A methionine on a helix, its flexible, oily side chain available to a partner, marks this binding site on an anti-sigma factor antagonist from Pseudonocardiaceae. The binder is a nanobody.

Target sequence: MTAADVVVHAQGSTIEIRLSGEIDLSNSDAVREKIFASISNHLVAVTLDLSEVSYIDSAGLRVLFALTERLRLLQTKCTMIAPPGSPTRRVLEMTGMNSVAELKP

Starting nanobody: EVQLVESGGGVVQPGGSLRLSCAASGFTIKDYFMYWYRQAAGIERELIASILDSGMTLYVDSVKGRFTISRDNSENTMYLQMNSLRAEDTGLYYCAALNFRNRKVNEYWGQGTLVTVSS

The two are predicted to dock like this:
Amino acid sequence: MTAADVVVHAQGSTIEIRLSGEIDLSNSDAVREKIFASISNHLVAVTLDLSEVSYIDSAGLRVLFALTERLRLLQTKCTMIAPPGSPTRRVLEMTGMNSVAELKP
Amino acid sequence: EVQLVESGGGVVQPGGSLRLSCAASGFTIKDYFMYWYRQAAGIERELIASILDSGMTLYVDSVKGRFTISRDNSENTMYLQMNSLRAEDTGLYYCAALNFRNRKVNEYWGQGTLVTVSS
Repeated sequence: MTAADVVVHAQGSTIEIRLSGEIDLSNSDAVREKIFASISNHLVAVTLDLSEVSYIDSAGLRVLFALTERLRLLQTKCTMIAPPGSPTRRVLEMTGMNSVAELKP
Repeated sequence: EVQLVESGGGVVQPGGSLRLSCAASGFTIKDYFMYWYRQAAGIERELIASILDSGMTLYVDSVKGRFTISRDNSENTMYLQMNSLRAEDTGLYYCAALNFRNRKVNEYWGQGTLVTVSS
């Protein structure tokens, strides 16, 4: 199974979720489950930090798009951190993630 | 070998419609993320629409409600239906696809098809 870590830090009605490692079909369900367990109806904002993600494919991207749809339904702000010039940033931009989430450096 | 070939561009009056096609060879579009980009003179390419391998579609605000991205898996072709065209829609339209083969993100681009909206 491909290795990835999901670390959640909550501060009142906001949370930061830090992903690290690689996300593909072998682990995407586990990553999704851990992320979604941290989402509750009281949150006003979620920040997903992808700066330590070294690889993400279509399976991982489906998890991210599913998160954006869940947060849209909850009227919760979604921000994703990905460093400019990184492969992850490029993929987020090419797939249109900036139309459903705020992308930050 | 992977190729993307756009067609359907042309000159149209404001308020008019065009349908762009992107014929793919060398891969099956059903399993890929596919996109339309456009480039106006002197401006960098901008993403305007995406269709994910799940079939989910995404649009930038400037084209929402006017443009529709779709695909026909039996013809291995992606389309962009453009309605209510405006002068600001003038530009070179590219199709693109992402491939995740060999744990790399690979980008494939067409040559572009020109759309001119003028009265």

All structures and effects on binding described here come from computation, and none has been measured. Numbering is sequential along each chain rather than by an antibody scheme, and residues belong to the nanobody unless labelled as the target's.

Initially, Tyr35, Leu98 and Glu107 gather around that methionine, target Met94, while Phe33, Leu52 and Leu58 meet target Phe65. Each candidate is compared with the baseline, the best design so far.

## Candidate 1: positions 35 and 58

Tyr35→Phe + Leu58→Ile is expected to be a much stronger binder and becomes the baseline. In CDR1, the ring loses its hydroxyl but still rests against target Met94 and Thr95. In CDR2, isoleucine keeps leucine's contact with target Phe65. These unchanged partners explain little, and neither swap can take sole credit.

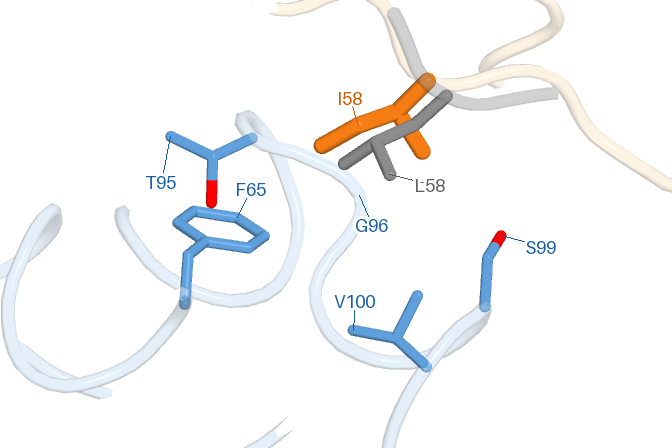
Leu58→Ile near target Phe65 and Ser99, with the old side chain gray, the new one orange and target residues blue. Throughout, dashed lines are the polar contacts of just the one model drawn; some don't hold up in repeat predictions, and the text doesn't count them.

## Candidate 2: position 98

Leu98→Val is predicted to be damaging and is dropped. This CDR3 position touches target Met94 either way, but the shorter valine may cover it less well in this setting.

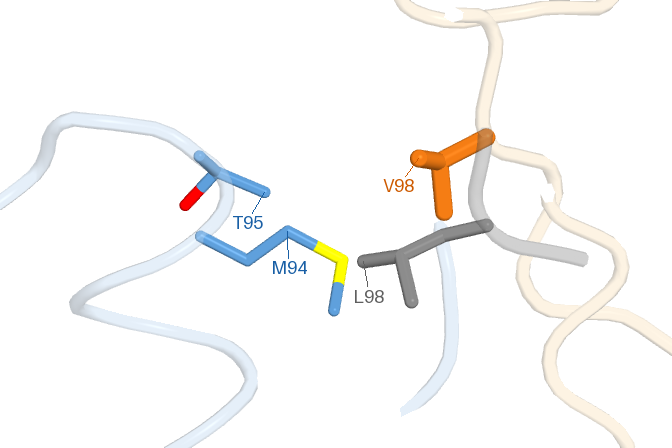
Leu98→Val beside target Met94 and Thr95.

## Candidate 3: positions 56 and 98

Met56→Leu + Leu98→Val is expected to be a much weaker binder, so the baseline stands. Val98 again reaches target Met94, but in CDR2, Leu56 only grazes target Phe65, which methionine lies against. The loss exceeds that from Val98 alone, suggesting that methionine's reach matters.

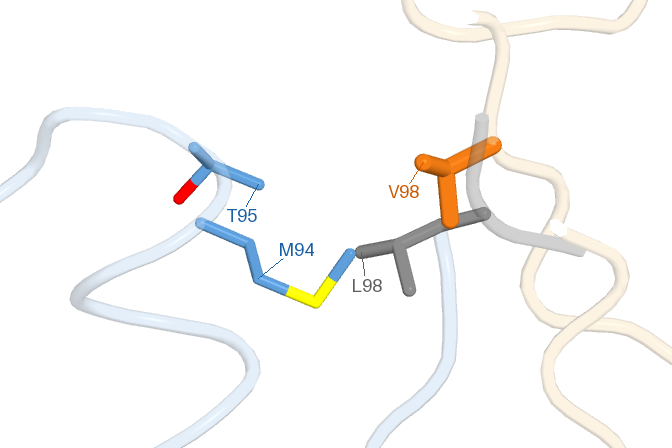
The Leu98→Val swap of this pair, with target Met94 and Thr95.

## Candidate 4: position 58

Ile58→Tyr is predicted to be damaging, and isoleucine stays. The larger ring leaves target Phe65 for target Gly96 and Ser99, while Ser50 loses its hydrogen bond to the backbone of target Thr95. A compact aliphatic side chain seems to fit better here.

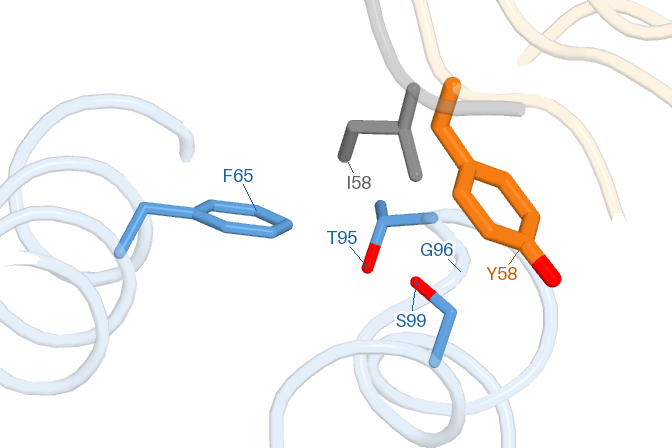
Ile58→Tyr among target Phe65, Thr95, Gly96 and Ser99.

## Candidate 5: positions 35 and 54

Phe35→Tyr + Ser54→Asp is predicted to be severely damaging and is discarded. In CDR2, aspartate forms a salt bridge with target Arg62 where serine has no lasting partner. Tyr35, however, keeps target Thr95 and loses target Met94. The restored hydroxyl may be at fault, though the pair does not isolate it.

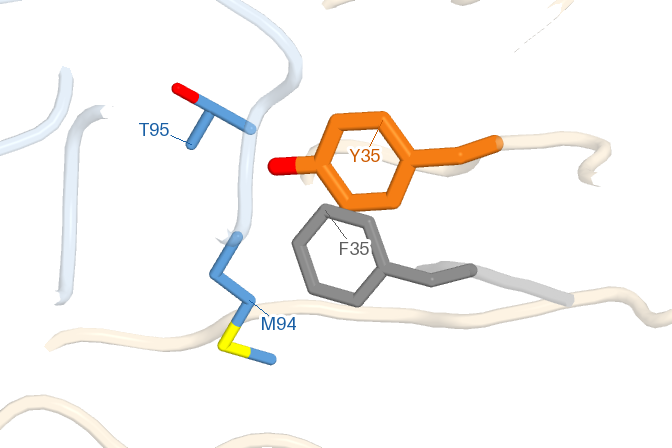
Phe35→Tyr beside target Met94 and Thr95.

## Candidate 6: positions 53 and 103

Asp53→Glu + Arg103→Gly is predicted to be tolerated, with no gain to carry forward. Position 53 in CDR2 trades its salt bridge with target Arg62 for hydrogen bonds to target Ser58, near the like charge of target Asp57. In CDR3, glycine gives up arginine's bridges to target Glu22 and Asp24 and its contact with target Tyr55. The nanobody shifts, and new contacts from Phe33 and Leu47 may compensate.

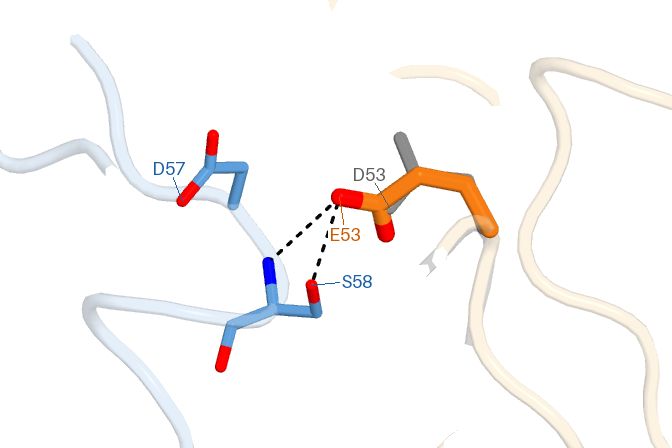
Asp53→Glu near target Asp57 and Ser58, with the old binder overlaid on the new pose.

## Candidate 7: positions 105 and 107

With Val105→Ile + Glu107→Lys, both in CDR3, predicted binding is about the same, and the baseline holds. The larger isoleucine keeps target Val91 and adds target Met94. Lysine also touches that methionine but forfeits glutamate's salt bridge to target Arg90. Gain and loss may cancel.

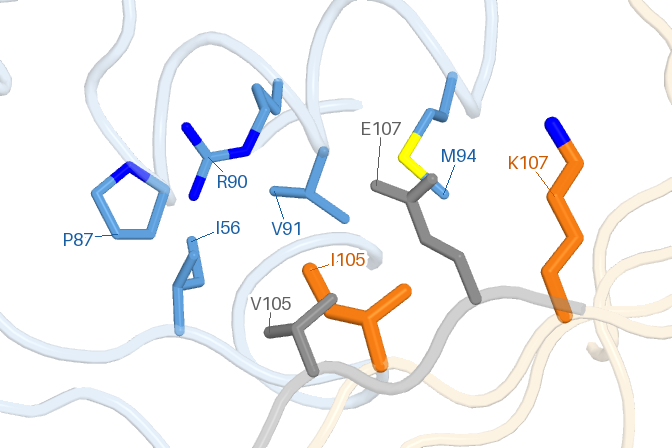
Val105→Ile + Glu107→Lys near target Arg90, Val91 and Met94.

## Candidate 8: positions 54 and 107

Ser54→Asn + Glu107→Lys is predicted to be tolerated but is not kept. Asn54 gains contact with target Arg62, and Lys107 replaces the bridge to target Arg90 with a hydrogen bond to the backbone of target Met94. Elsewhere, Val105 gains that methionine as Phe35 loses it, among several exchanges that appear to balance.

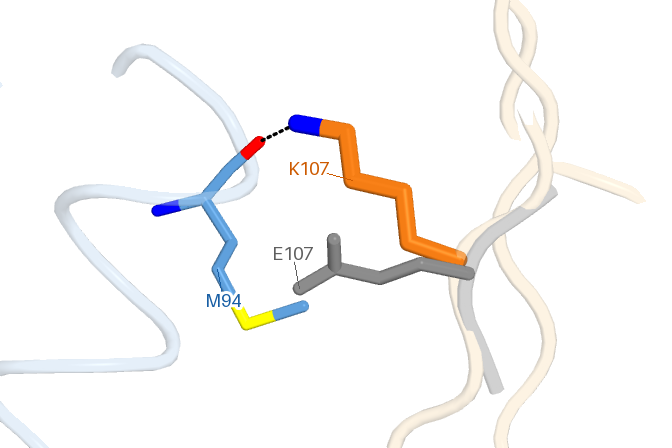
Glu107→Lys beside target Met94, with the old binder overlaid on the new pose.

## Candidate 9: positions 35 and 103

Phe35→Tyr + Arg103→Ile is expected to be a far weaker binder and is set aside. Isoleucine cannot form arginine's salt bridges, but the complex is too uncertain to support an explanation from contacts.

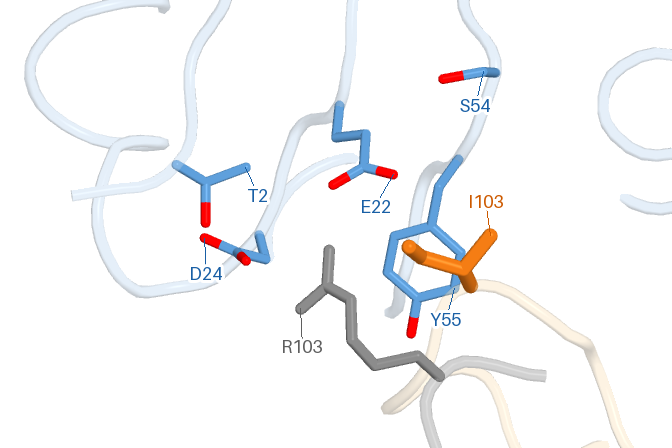
Arg103→Ile near target Glu22, Asp24 and Tyr55, with the variant overlaid on the earlier pose.

## Candidate 10: positions 59 and 103

Tyr59→Phe + Arg103→Tyr is predicted to be highly damaging, leaving the baseline in place. Position 59 in CDR2 loses only a faint touch on target Ser99. Tyr103 still meets target Tyr55 and hydrogen-bonds to target Glu22, but both salt bridges vanish, and Phe100 loses target Ser58. Uncompensated losses may explain the difference from candidate 6.

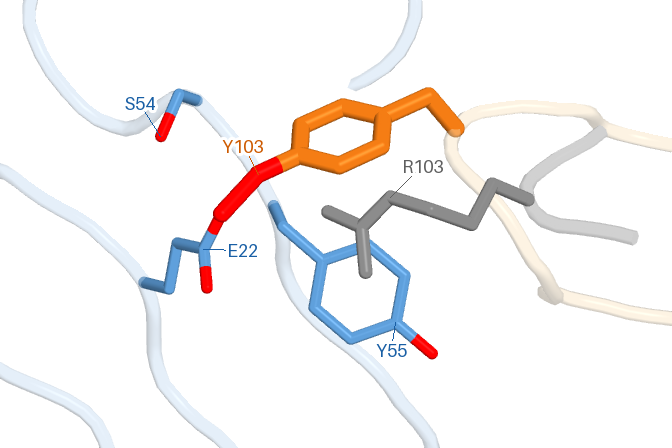
Arg103→Tyr near target Glu22 and Tyr55, with the old binder overlaid on the new pose.

## Candidate 11: position 53

Asp53→Trp is expected to give a weaker binder, so aspartate remains. Tryptophan leans on target Arg62 without pairing with its charge, and Met56 loses target Phe65. Bulk seems a poor substitute for the salt bridge.

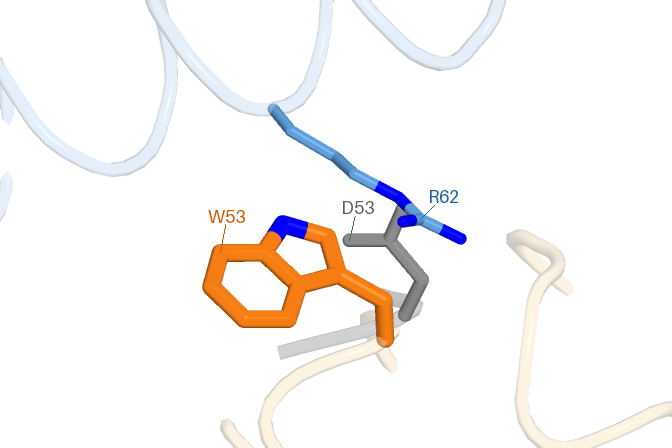
Asp53→Trp beside target Arg62, with the old binder overlaid on the new pose.

## Candidate 12: positions 54 and 103

Ser54→Gln + Arg103→Ile is predicted to be very damaging and goes no further. Gln54 gains a hydrogen bond to target Ser58, but Ile103 abandons arginine's partners and merely brushes target Pro87. As the nanobody moves, Leu52 loses target Phe65, and Asp53 leaves target Arg62 for the like-charged target Asp57. Together these changes probably outweigh the new bond.

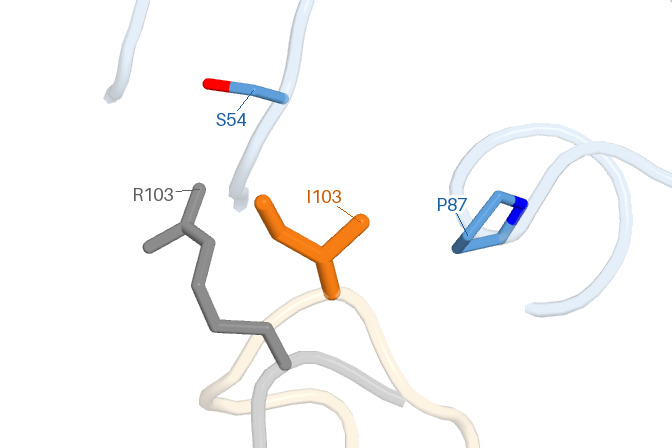
Arg103→Ile near target Ser54 and Pro87, with the old binder overlaid on the new pose.

## Candidate 13: positions 98 and 107

Leu98→Val + Glu107→Lys is predicted to be advantageous, and both swaps enter the baseline. The nanobody resettles, with Val98 only skimming target Met94 while Val105 gains contact with it. Lys107 gives up the bridge to target Arg90 and hydrogen-bonds to the methionine's backbone. Since Val98 alone is unfavorable and earlier pairs containing Lys107 are neutral, the swaps appear to cooperate, perhaps because the smaller valine permits a position that suits lysine.

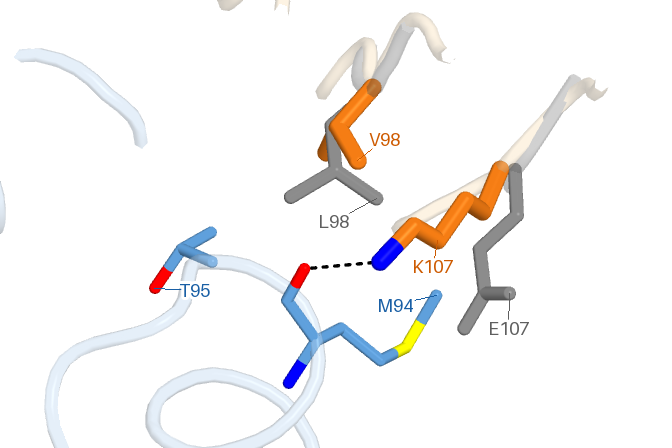
Leu98→Val + Glu107→Lys near target Met94 and Thr95, with the old binder overlaid on the new pose.

## Candidate 14: position 53

Asp53→Thr is expected to make a much weaker binder and is rejected. In this baseline, aspartate both hydrogen-bonds to target Ser58 and forms a salt bridge with target Arg62. Neutral threonine offers only a hydrogen bond to the arginine, which suggests that the carboxylate matters.

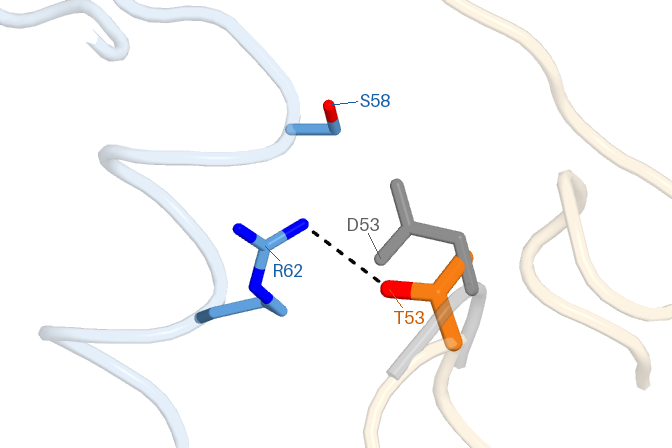
Asp53→Thr beside target Ser58 and Arg62.

## Candidate 15: position 98

Val98→Asp is predicted to be severely damaging, so valine stays. Both residues make only slight contact with target Met94, but a charge beside that oily side chain is probably costly. Despite new hydrogen bonds elsewhere, Asp53 loses target Ser58 and Val105 loses target Val91.

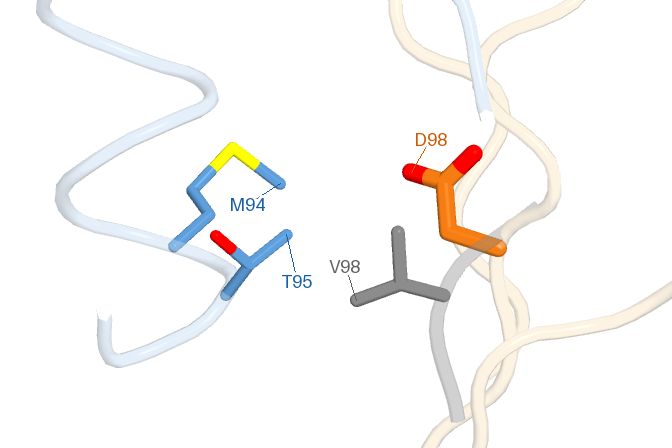
Val98→Asp beside target Met94 and Thr95.

## Candidate 16: position 35

Phe35→Asn is expected to yield a stronger binder and is kept. Phenylalanine rests on target Thr95, whereas asparagine scarcely reaches it or target Met94, and framework Val60 gains target Ser99. The contacts explain this only partly, though less bulk may let the surfaces settle together.

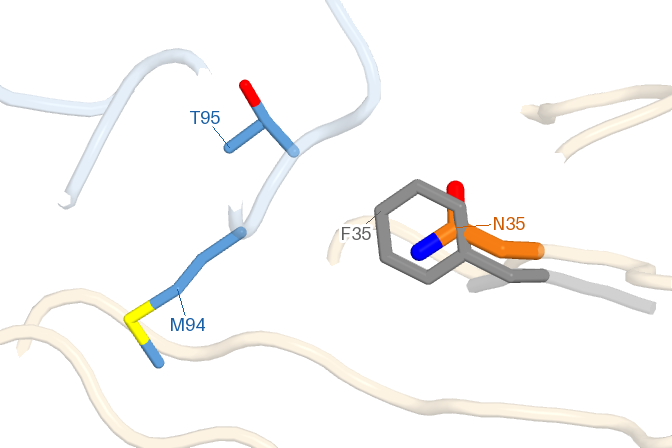
Phe35→Asn beside target Met94 and Thr95.

## What the predictions favor

Candidate 16 is the best overall. It carries Tyr35→Asn + Leu58→Ile + Leu98→Val + Glu107→Lys and is expected to be a much stronger binder than the start, with a confidently modelled interface.

Final nanobody: EVQLVESGGGVVQPGGSLRLSCAASGFTIKDYFMNWYRQAAGIERELIASILDSGMTIYVDSVKGRFTISRDNSENTMYLQMNSLRAEDTGLYYCAAVNFRNRKVNKYWGQGTLVTVSS

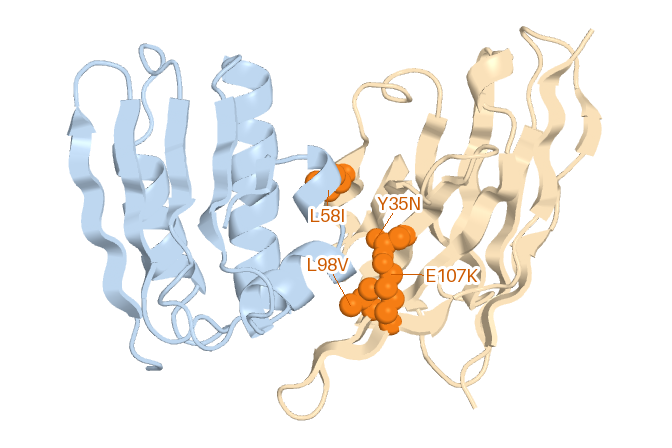
The final complex, with the target pale blue, the binder pale orange and side chains that differ from the start as orange spheres.

The predictions favor nonpolar cover for target Phe65, supplied by Phe33, Leu52, a long Met56 and a compact Ile58. The rings of Phe33 and Phe100, neither of them varied, also meet target Leu61 and Thr95. Around target Met94, the preferred arrangement is a hydrophobic residue at 105, Val98 together with Lys107 and, in that setting, a small Asn35.

Among the charged contacts, the models favor Asp53 facing target Arg62 and Arg103 facing target Glu22, although one joint replacement of the two is tolerated. They argue against threonine or tryptophan at 53, tyrosine at 58, aspartate at 98 and Val98 without Lys107. On evidence from paired swaps alone, they also disfavor tyrosine at 35, leucine at 56, and isoleucine or tyrosine at 103.